# Fitting a helical minibinder to an LpdD-like protein

How does a pair of helices hold on to a surface built largely from β-strands? On the LpdD-like chaperone-like domain-containing protein from Dehalobacter, the site mixes nonpolar side chains with hydroxyls, histidines and acids. Covering nonpolar surface is generally favorable, but a polar group that loses its water needs a new partner.

Target sequence: MNIDIGQDKLALSYDISIIGHDIVIIVTGGKQHIGSIAVGNCGTVTQYTVEGHRDDALAEPLAQEVSKLFNCICLVSAGFHQDNLAKEEIEIVLQNHRQGIRKVVAYLKENYAKRTDSKTN

Starting binder: SRSLSRRHKREFRRFMRKLKRMGVRARRMYIALKQAAYMLASRAGYEEEQAFRELKEIYEEVLSS

The two are predicted to dock like this:
Amino acid sequence: MNIDIGQDKLALSYDISIIGHDIVIIVTGGKQHIGSIAVGNCGTVTQYTVEGHRDDALAEPLAQEVSKLFNCICLVSAGFHQDNLAKEEIEIVLQNHRQGIRKVVAYLKENYAKRTDSKTN
Amino acid sequence: SRSLSRRHKREFRRFMRKLKRMGVRARRMYIALKQAAYMLASRAGYEEEQAFRELKEIYEEVLSS
């Protein structure tokens, strides 16, 4: 499943995969490329980073929220690379990411929650 | 085909140990291993297959400890 948020150099793309009980999300934006991995487990997150900038700010909140809401393991791989962003443009990227998280959660509520409904008896 | 730096190996080992302590199962840790190898290749210029083999050794070490 792919979701795109925002426009031009400030756009973010979300590629969502449900693999068994796991959720894998790849977040990309700008010219290149993955620099952070966050793994959430029911809201507890740990990260692995090569460059340690906006990639961390994208991966962690998504992994935290998805893993907490769905009581699952969520791996997020994130890479955003755009030089010379103004403060206002950074804020737009973060706003786009908040919208992206909402769209990802909406998709998962329709697709993951159906699979995890084990309330019978 | 250069070997991973000591820093990259140390950081990855710490990451795998944290995942194990969080209760993440081996299969899920393996997904993270594959992504880490891709990341090292794309960001730090390592050959992906070589990076994967070296990271896999660490993964197996962590699982057996």
């Amino acid at each position: 499943m792919n979701i795109d948020i925002g426009q031009d150099k400030l756009a973010l793309s979300y590629d969502i995969s449900i693999i068994g009980h796991d959720i894998v999300i790849i977040v990309t934006g700008g010219k290149q490329h993955i620099g952070s991995i966050a793994v959430g487990n029911c809201g507890t997150v740990t990260q692995y980073t090569v460059e340690g900038h906006r990639d961390d700010a994208l991966a962690e909140p998504l992994a935290q929220e998805v893993s907490k809401l769905f009581n699952c393991i969520c791996l997020v791989s994130a890479g955003f690379h755009q030089d010379n962003l103004a403060k206002e443009e950074i804020e737009i990227v973060l706003q786009n990411h908040r919208q992206g998280i909402r769209k990802v959660v909406a998709y998962l509520k329709e697709n993951y929650a159906k699979r995890t409904d084990s309330k019978t008896n | 085909s250069r070997s991973l730096s000591r820093r990259h190996k140390r950081e990855f080992r710490r990451f795998m140990r944290k995942l194990k302590r969080m209760g993440v199962r081996a299969r899920r840790m393996y997904i993270a291993l594959k992504q880490a190898a891709y990341m090292l290749a794309s960001r730090a210029g390592y050959e992906e297959e070589q990076a994967f083999r070296e990271l896999k050794e660490i993964y197996e070490e962590v699982l057996s400890s």

Every structure and binding outcome here comes from computation, with nothing measured in a lab. Each candidate is made from, and compared with, the parent sequence, meaning the best design so far.

## Candidate 1: R27E and A36G

Together, R27E and A36G are predicted to improve binding. The starting binder cannot be placed reliably on the target, but this one can. In helix 2, E27 makes no lasting contact and G36 only grazes target I37 and Y48. Losing a methyl group may let the helix sit closer, though neither mutation is tested alone. Both carry forward.

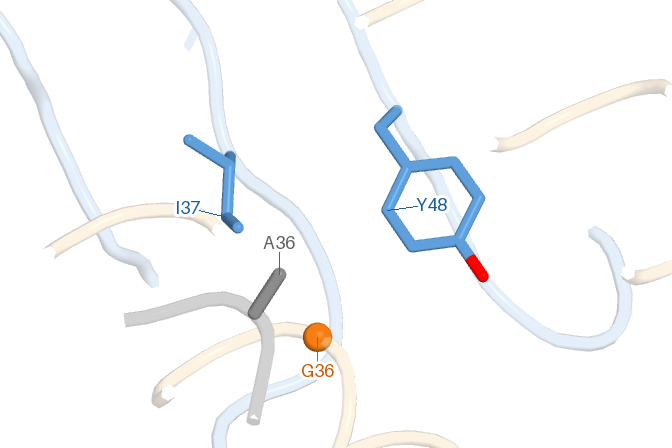
A36G near target I37 and Y48, with the old side chain in gray, the new in orange and target residues in blue. Dashes in these pictures mark polar contacts in a single prediction; only those that persist from model to model count as bonds in the text.

## Candidate 2: M22Y and A44K

M22Y with A44K is predicted to impair binding. In the parent sequence, M22 of helix 1 rests against target N41 and T46, with a backbone hydrogen bond to N41, while A44 meets target E51. The candidate has no dependable placement, perhaps because the larger side chains fit poorly.

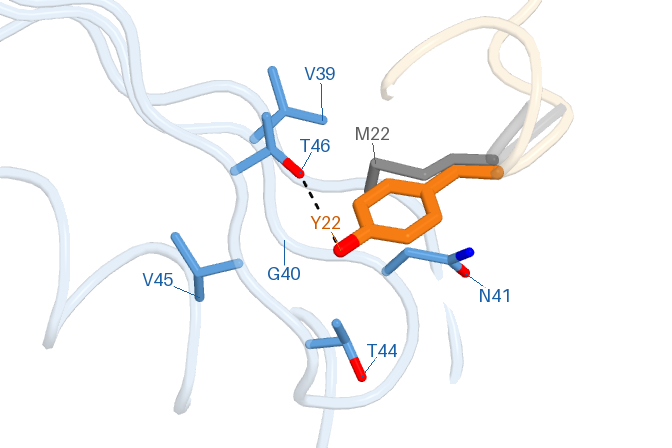
M22Y beside target V39, N41, T44 and T46.

## Candidate 3: R7E and M29L

The pair R7E and M29L is predicted to impair binding. Neither original residue touches the target consistently, so the contacts do not explain why the binder's position becomes uncertain.

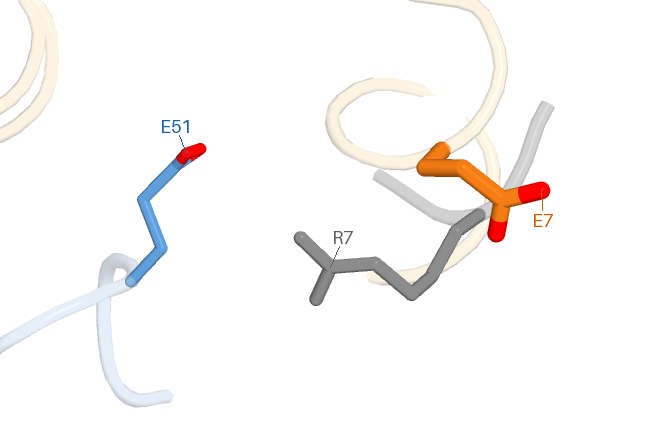
R7E with target E51.

## Candidate 4: M39E and A44G

Combining M39E and A44G is predicted to impair binding. Binder M39 lies across target I34, G35, S36, I37, Y48 and V50, where a carboxylate would probably be costly to bury. A44G also removes a methyl group next to target E51 and may loosen helix 2. No convincing complex emerges.

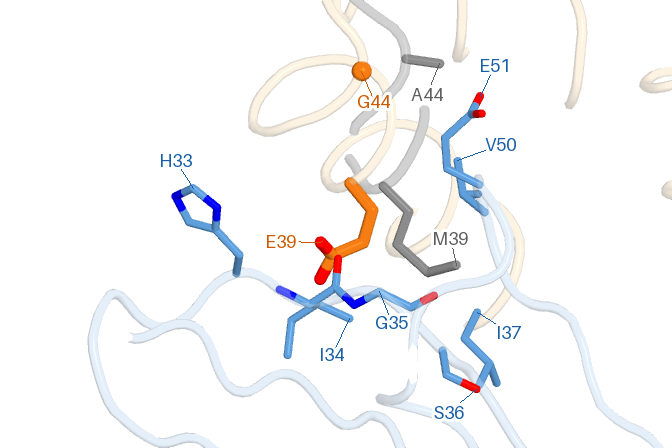
M39E and A44G laid onto the earlier design's pose, near target I34, I37, V50 and E51.

## Candidate 5: M16L and R28I

M16L and R28I are predicted to improve binding greatly. Position 16 has no steady contact before or after. Binder R28 forms a salt bridge with target D22 and a hydrogen bond to the backbone of target I19, whereas I28 sits against target D22 and L75.

Binder R25, in the loop, takes over that backbone bond, while binder I31 gains contact with target V24 and binder Q35 with target S77. Binder R43 loses its bond to the backbone of target H33. A compact nonpolar residue at 28 plausibly seats helix 2 better, although L16 may contribute. This becomes the parent sequence.

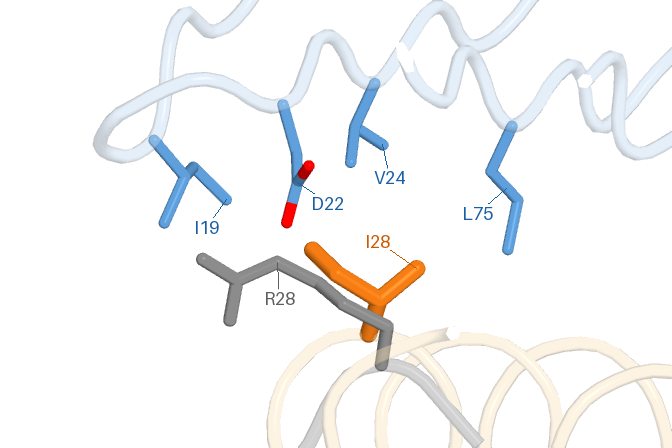
R28I among target I19, D22, V24 and L75.

## Candidate 6: I28R and G36A

The reversions I28R and G36A are predicted to impair binding severely. R28 recovers its salt bridge with target D22 but gives up L75, and A36 presses against target Y48. Binder R25 loses its backbone partner, I31 leaves target V24, and H8 loses its hydrogen bond to target E51. This supports a role for isoleucine at 28, without separating it from glycine at 36.

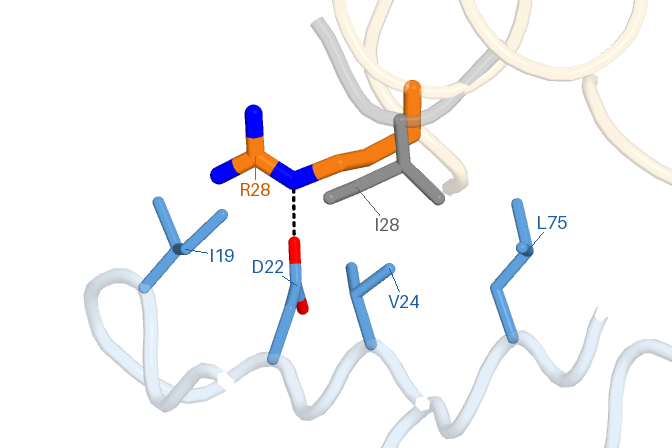
I28R among target I19, D22, V24 and L75.

## Candidate 7: L19I and R43T

L19I plus R43T is predicted to leave binding about the same. The new isoleucine keeps target V39 and adds T46. Threonine still touches target H33, V50 and H53 but lacks arginine's hydrogen bonds to the histidines. Those bonds may be dispensable, or offset by gains such as binder S42 bonding to the backbone of target I34. The parent sequence stays.

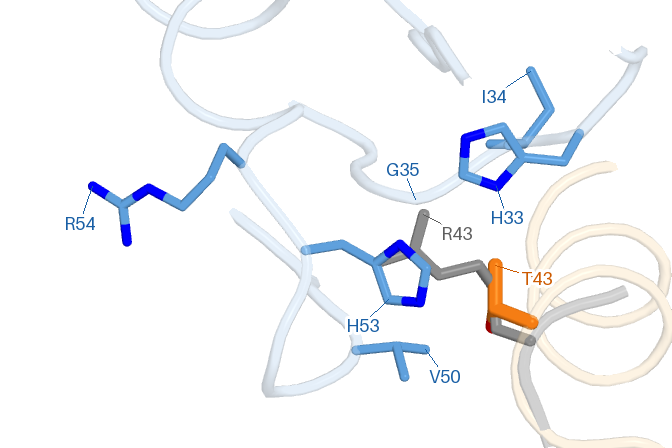
R43T near target H33, V50 and H53.

## Candidate 8: L19Q and E27F

Introducing L19Q and E27F is predicted to impair binding. Binder Q19 still meets target V39, and F27 covers target I19 more fully than glutamate does. However, the binder's loop loses both the R25 backbone bond and the contact of its V24 with target I73. That loss, or a polar amide against valine, could be responsible.

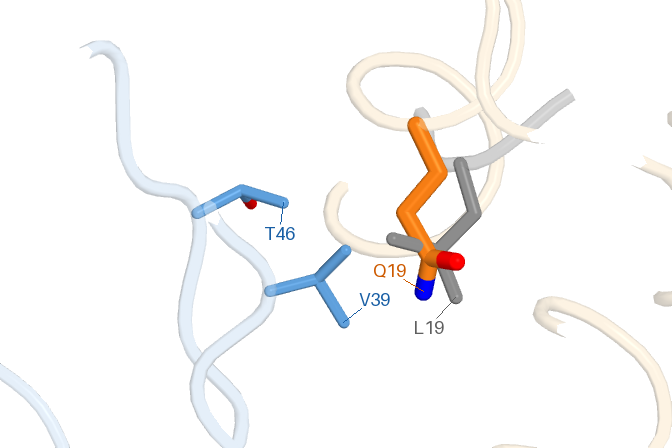
L19Q beside target V39 and T46.

## Candidate 9: F15I and Q35Y

F15I and Q35Y are predicted to impair binding sharply. In the parent sequence, F15 spans target I37, T46, Q47 and Y48, while Q35 touches I37 and hydrogen-bonds to target S77. With both side chains reshaped, the binder has no reliable position, and either could be the cause.

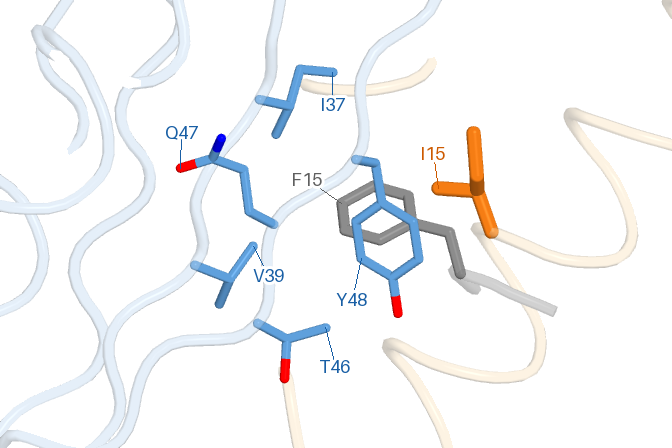
F15I with target I37, T46, Q47 and Y48.

## Candidate 10: F15D and A44V

Pairing F15D with A44V is predicted to impair binding heavily. D15 retains only target Y48, while V44, like alanine, just brushes target V50 and E51. A charge on a partly nonpolar patch seems the likelier problem.

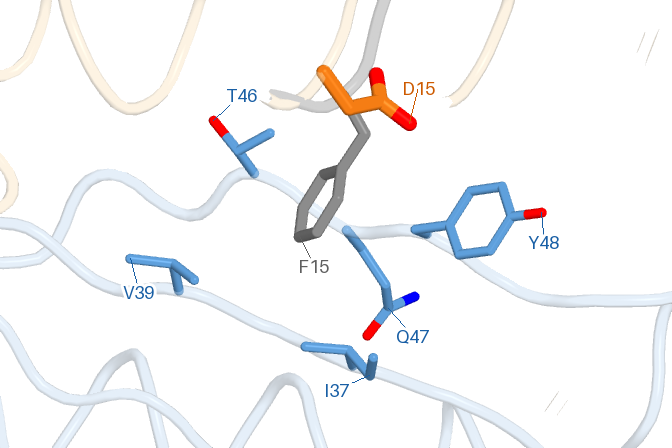
F15D with target I37, T46, Q47 and Y48.

## Candidate 11: I31M and R43S

With I31M and R43S, predicted binding is essentially unchanged. M31 keeps target V24 and also reaches target I19. S43 leaves the histidines, bonding to the backbone of target I34 and touching V50 and E51. Arginine again looks replaceable at 43, but neither mutation is kept.

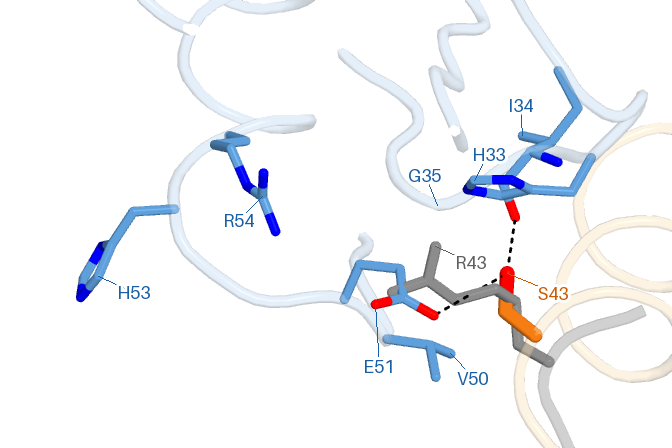
R43S near target H33, I34, V50, E51 and H53.

## Candidate 12: F15P and M39I

F15P alongside M39I is predicted to impair binding greatly. Both original residues make broad contacts that include target I37 and Y48, and the new complex is too uncertain to interpret. Proline probably disrupts helix 1, and branched isoleucine may lack methionine's flexible reach.

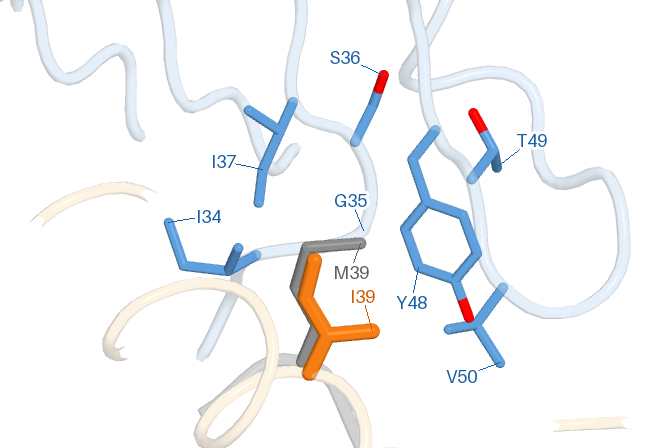
M39I against target I34, I37, Y48 and V50.

## Candidate 13: F15L and R25Q

F15L and R25Q are predicted to make little difference to binding. L15 keeps only target Y48. Q25 preserves the bond to the backbone of target I19 and replaces the D22 salt bridge with a hydrogen bond. New contacts, including a bond from binder K18 to target T46, may compensate. Leucine sheds the same contacts as aspartate, which suggests that nonpolar character at 15 matters more than the ring. The parent sequence is retained.

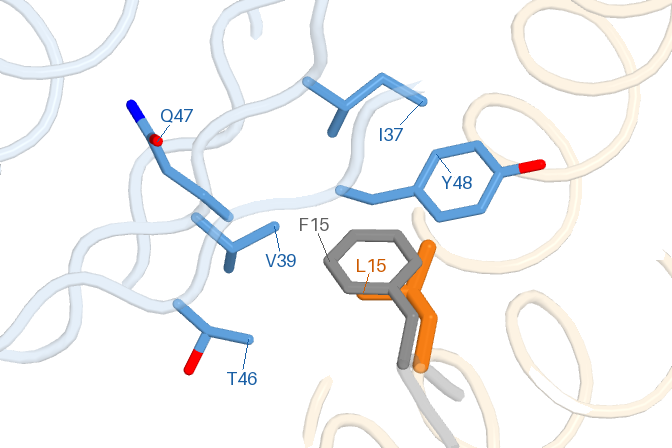
F15L with target I37, T46, Q47 and Y48.

## Candidate 14: G36L and M39W

Together, G36L and M39W are predicted to impair binding severely. L36 pushes against target I37 and Y48. W39 loses both, along with target I34, and reaches toward target Q32, A78 and G79, hydrogen-bonding to S77. Binder Y38 slips off target H33 and I34. The added bulk appears to displace helix 2.

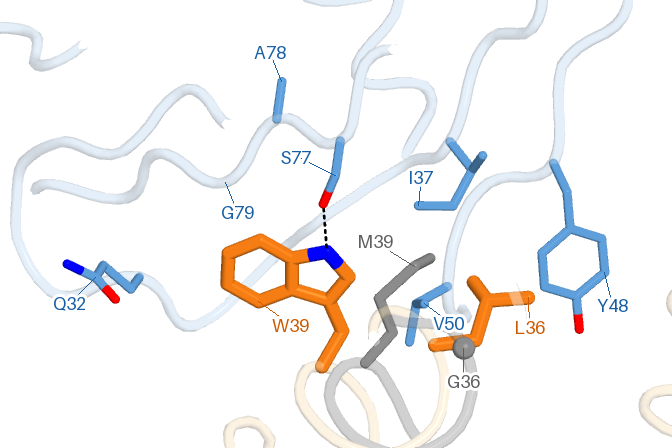
M39W and G36L among target Q32, I37, Y48, V50 and S77.

## Candidate 15: Q35Y and L40W

Q35Y with L40W is predicted to impair binding. Y35 adds target I26 and I34 but drops the hydrogen bond to S77. W40 keeps leucine's contact with target V50 and bonds to Y48. Meanwhile, binder F15 and M39 both lose target I37, so the new rings may gain their contacts at the expense of the central fit.

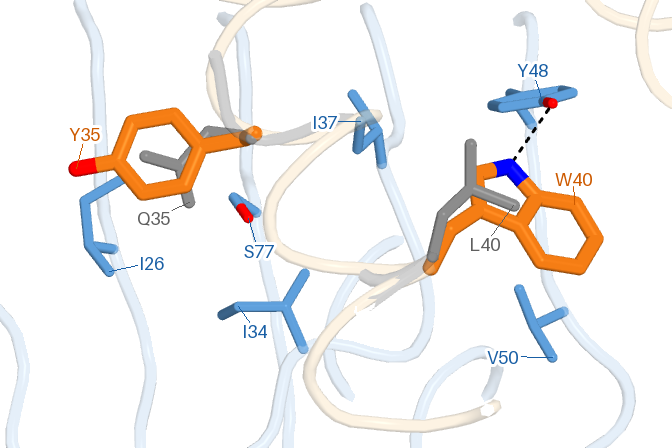
Q35Y and L40W near target I26, I37, Y48, V50 and S77.

## Candidate 16: R7P and F15Y

The combination of R7P and F15Y is predicted to impair binding. Y15 keeps phenylalanine's contacts and adds a bond to the backbone of target I37, while P7 loses a glancing contact with target E51. Proline may destabilize helix 1, or burying the hydroxyl may cost more than its bond repays.

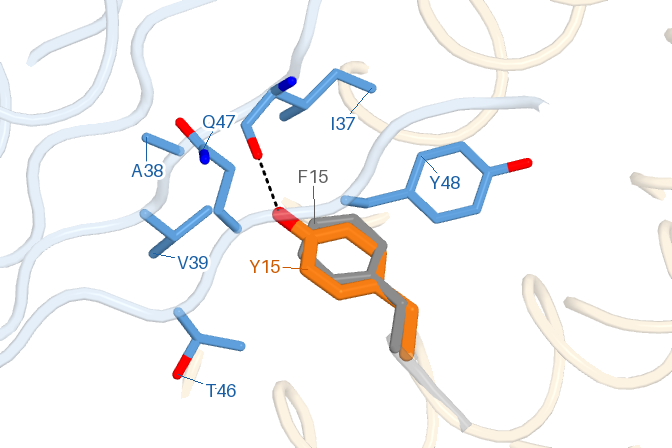
F15Y with target I37, T46, Q47 and Y48.

## What this target wants

The best design is candidate 5, carrying M16L, R27E, R28I and A36G. It is predicted to bind far better than the start, through a confidently modelled interface.

Final binder: SRSLSRRHKREFRRFLRKLKRMGVRAEIMYIALKQGAYMLASRAGYEEEQAFRELKEIYEEVLSS

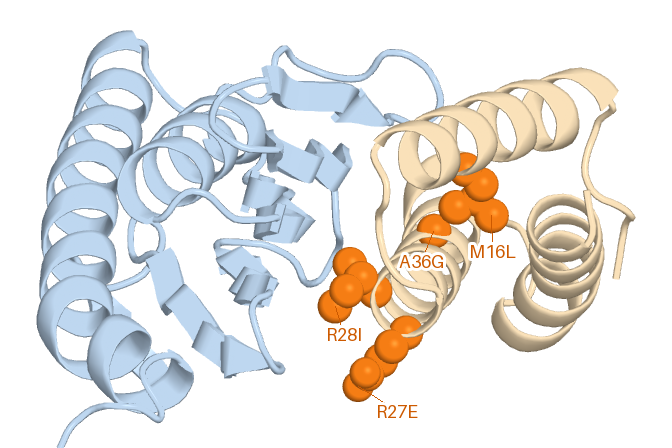
The final complex, with the target pale blue, the binder pale orange and side chains that differ from the start as orange spheres.

The predictions favor a nonpolar center, with binder F15 and M39 both covering target I37 and Y48. Leucine appears tolerable at 15, while every candidate replacing M39 fares worse. They also favor glycine at binder position 36, isoleucine at 28 against target L75, and nonpolar residues at 19 and 31 against target V39 and V24, respectively.

Around that center, the favored design has a hydrogen-bond donor at 25 for target D22 and the I19 backbone, and glutamine at 35 for target S77. Binder position 43 accepts arginine, threonine or serine.

The predictions argue against acids at binder positions 15 and 39, proline in helix 1, and added bulk at 35, 36, 39 and 40. Because the mutations come in pairs, each of these preferences remains an inference.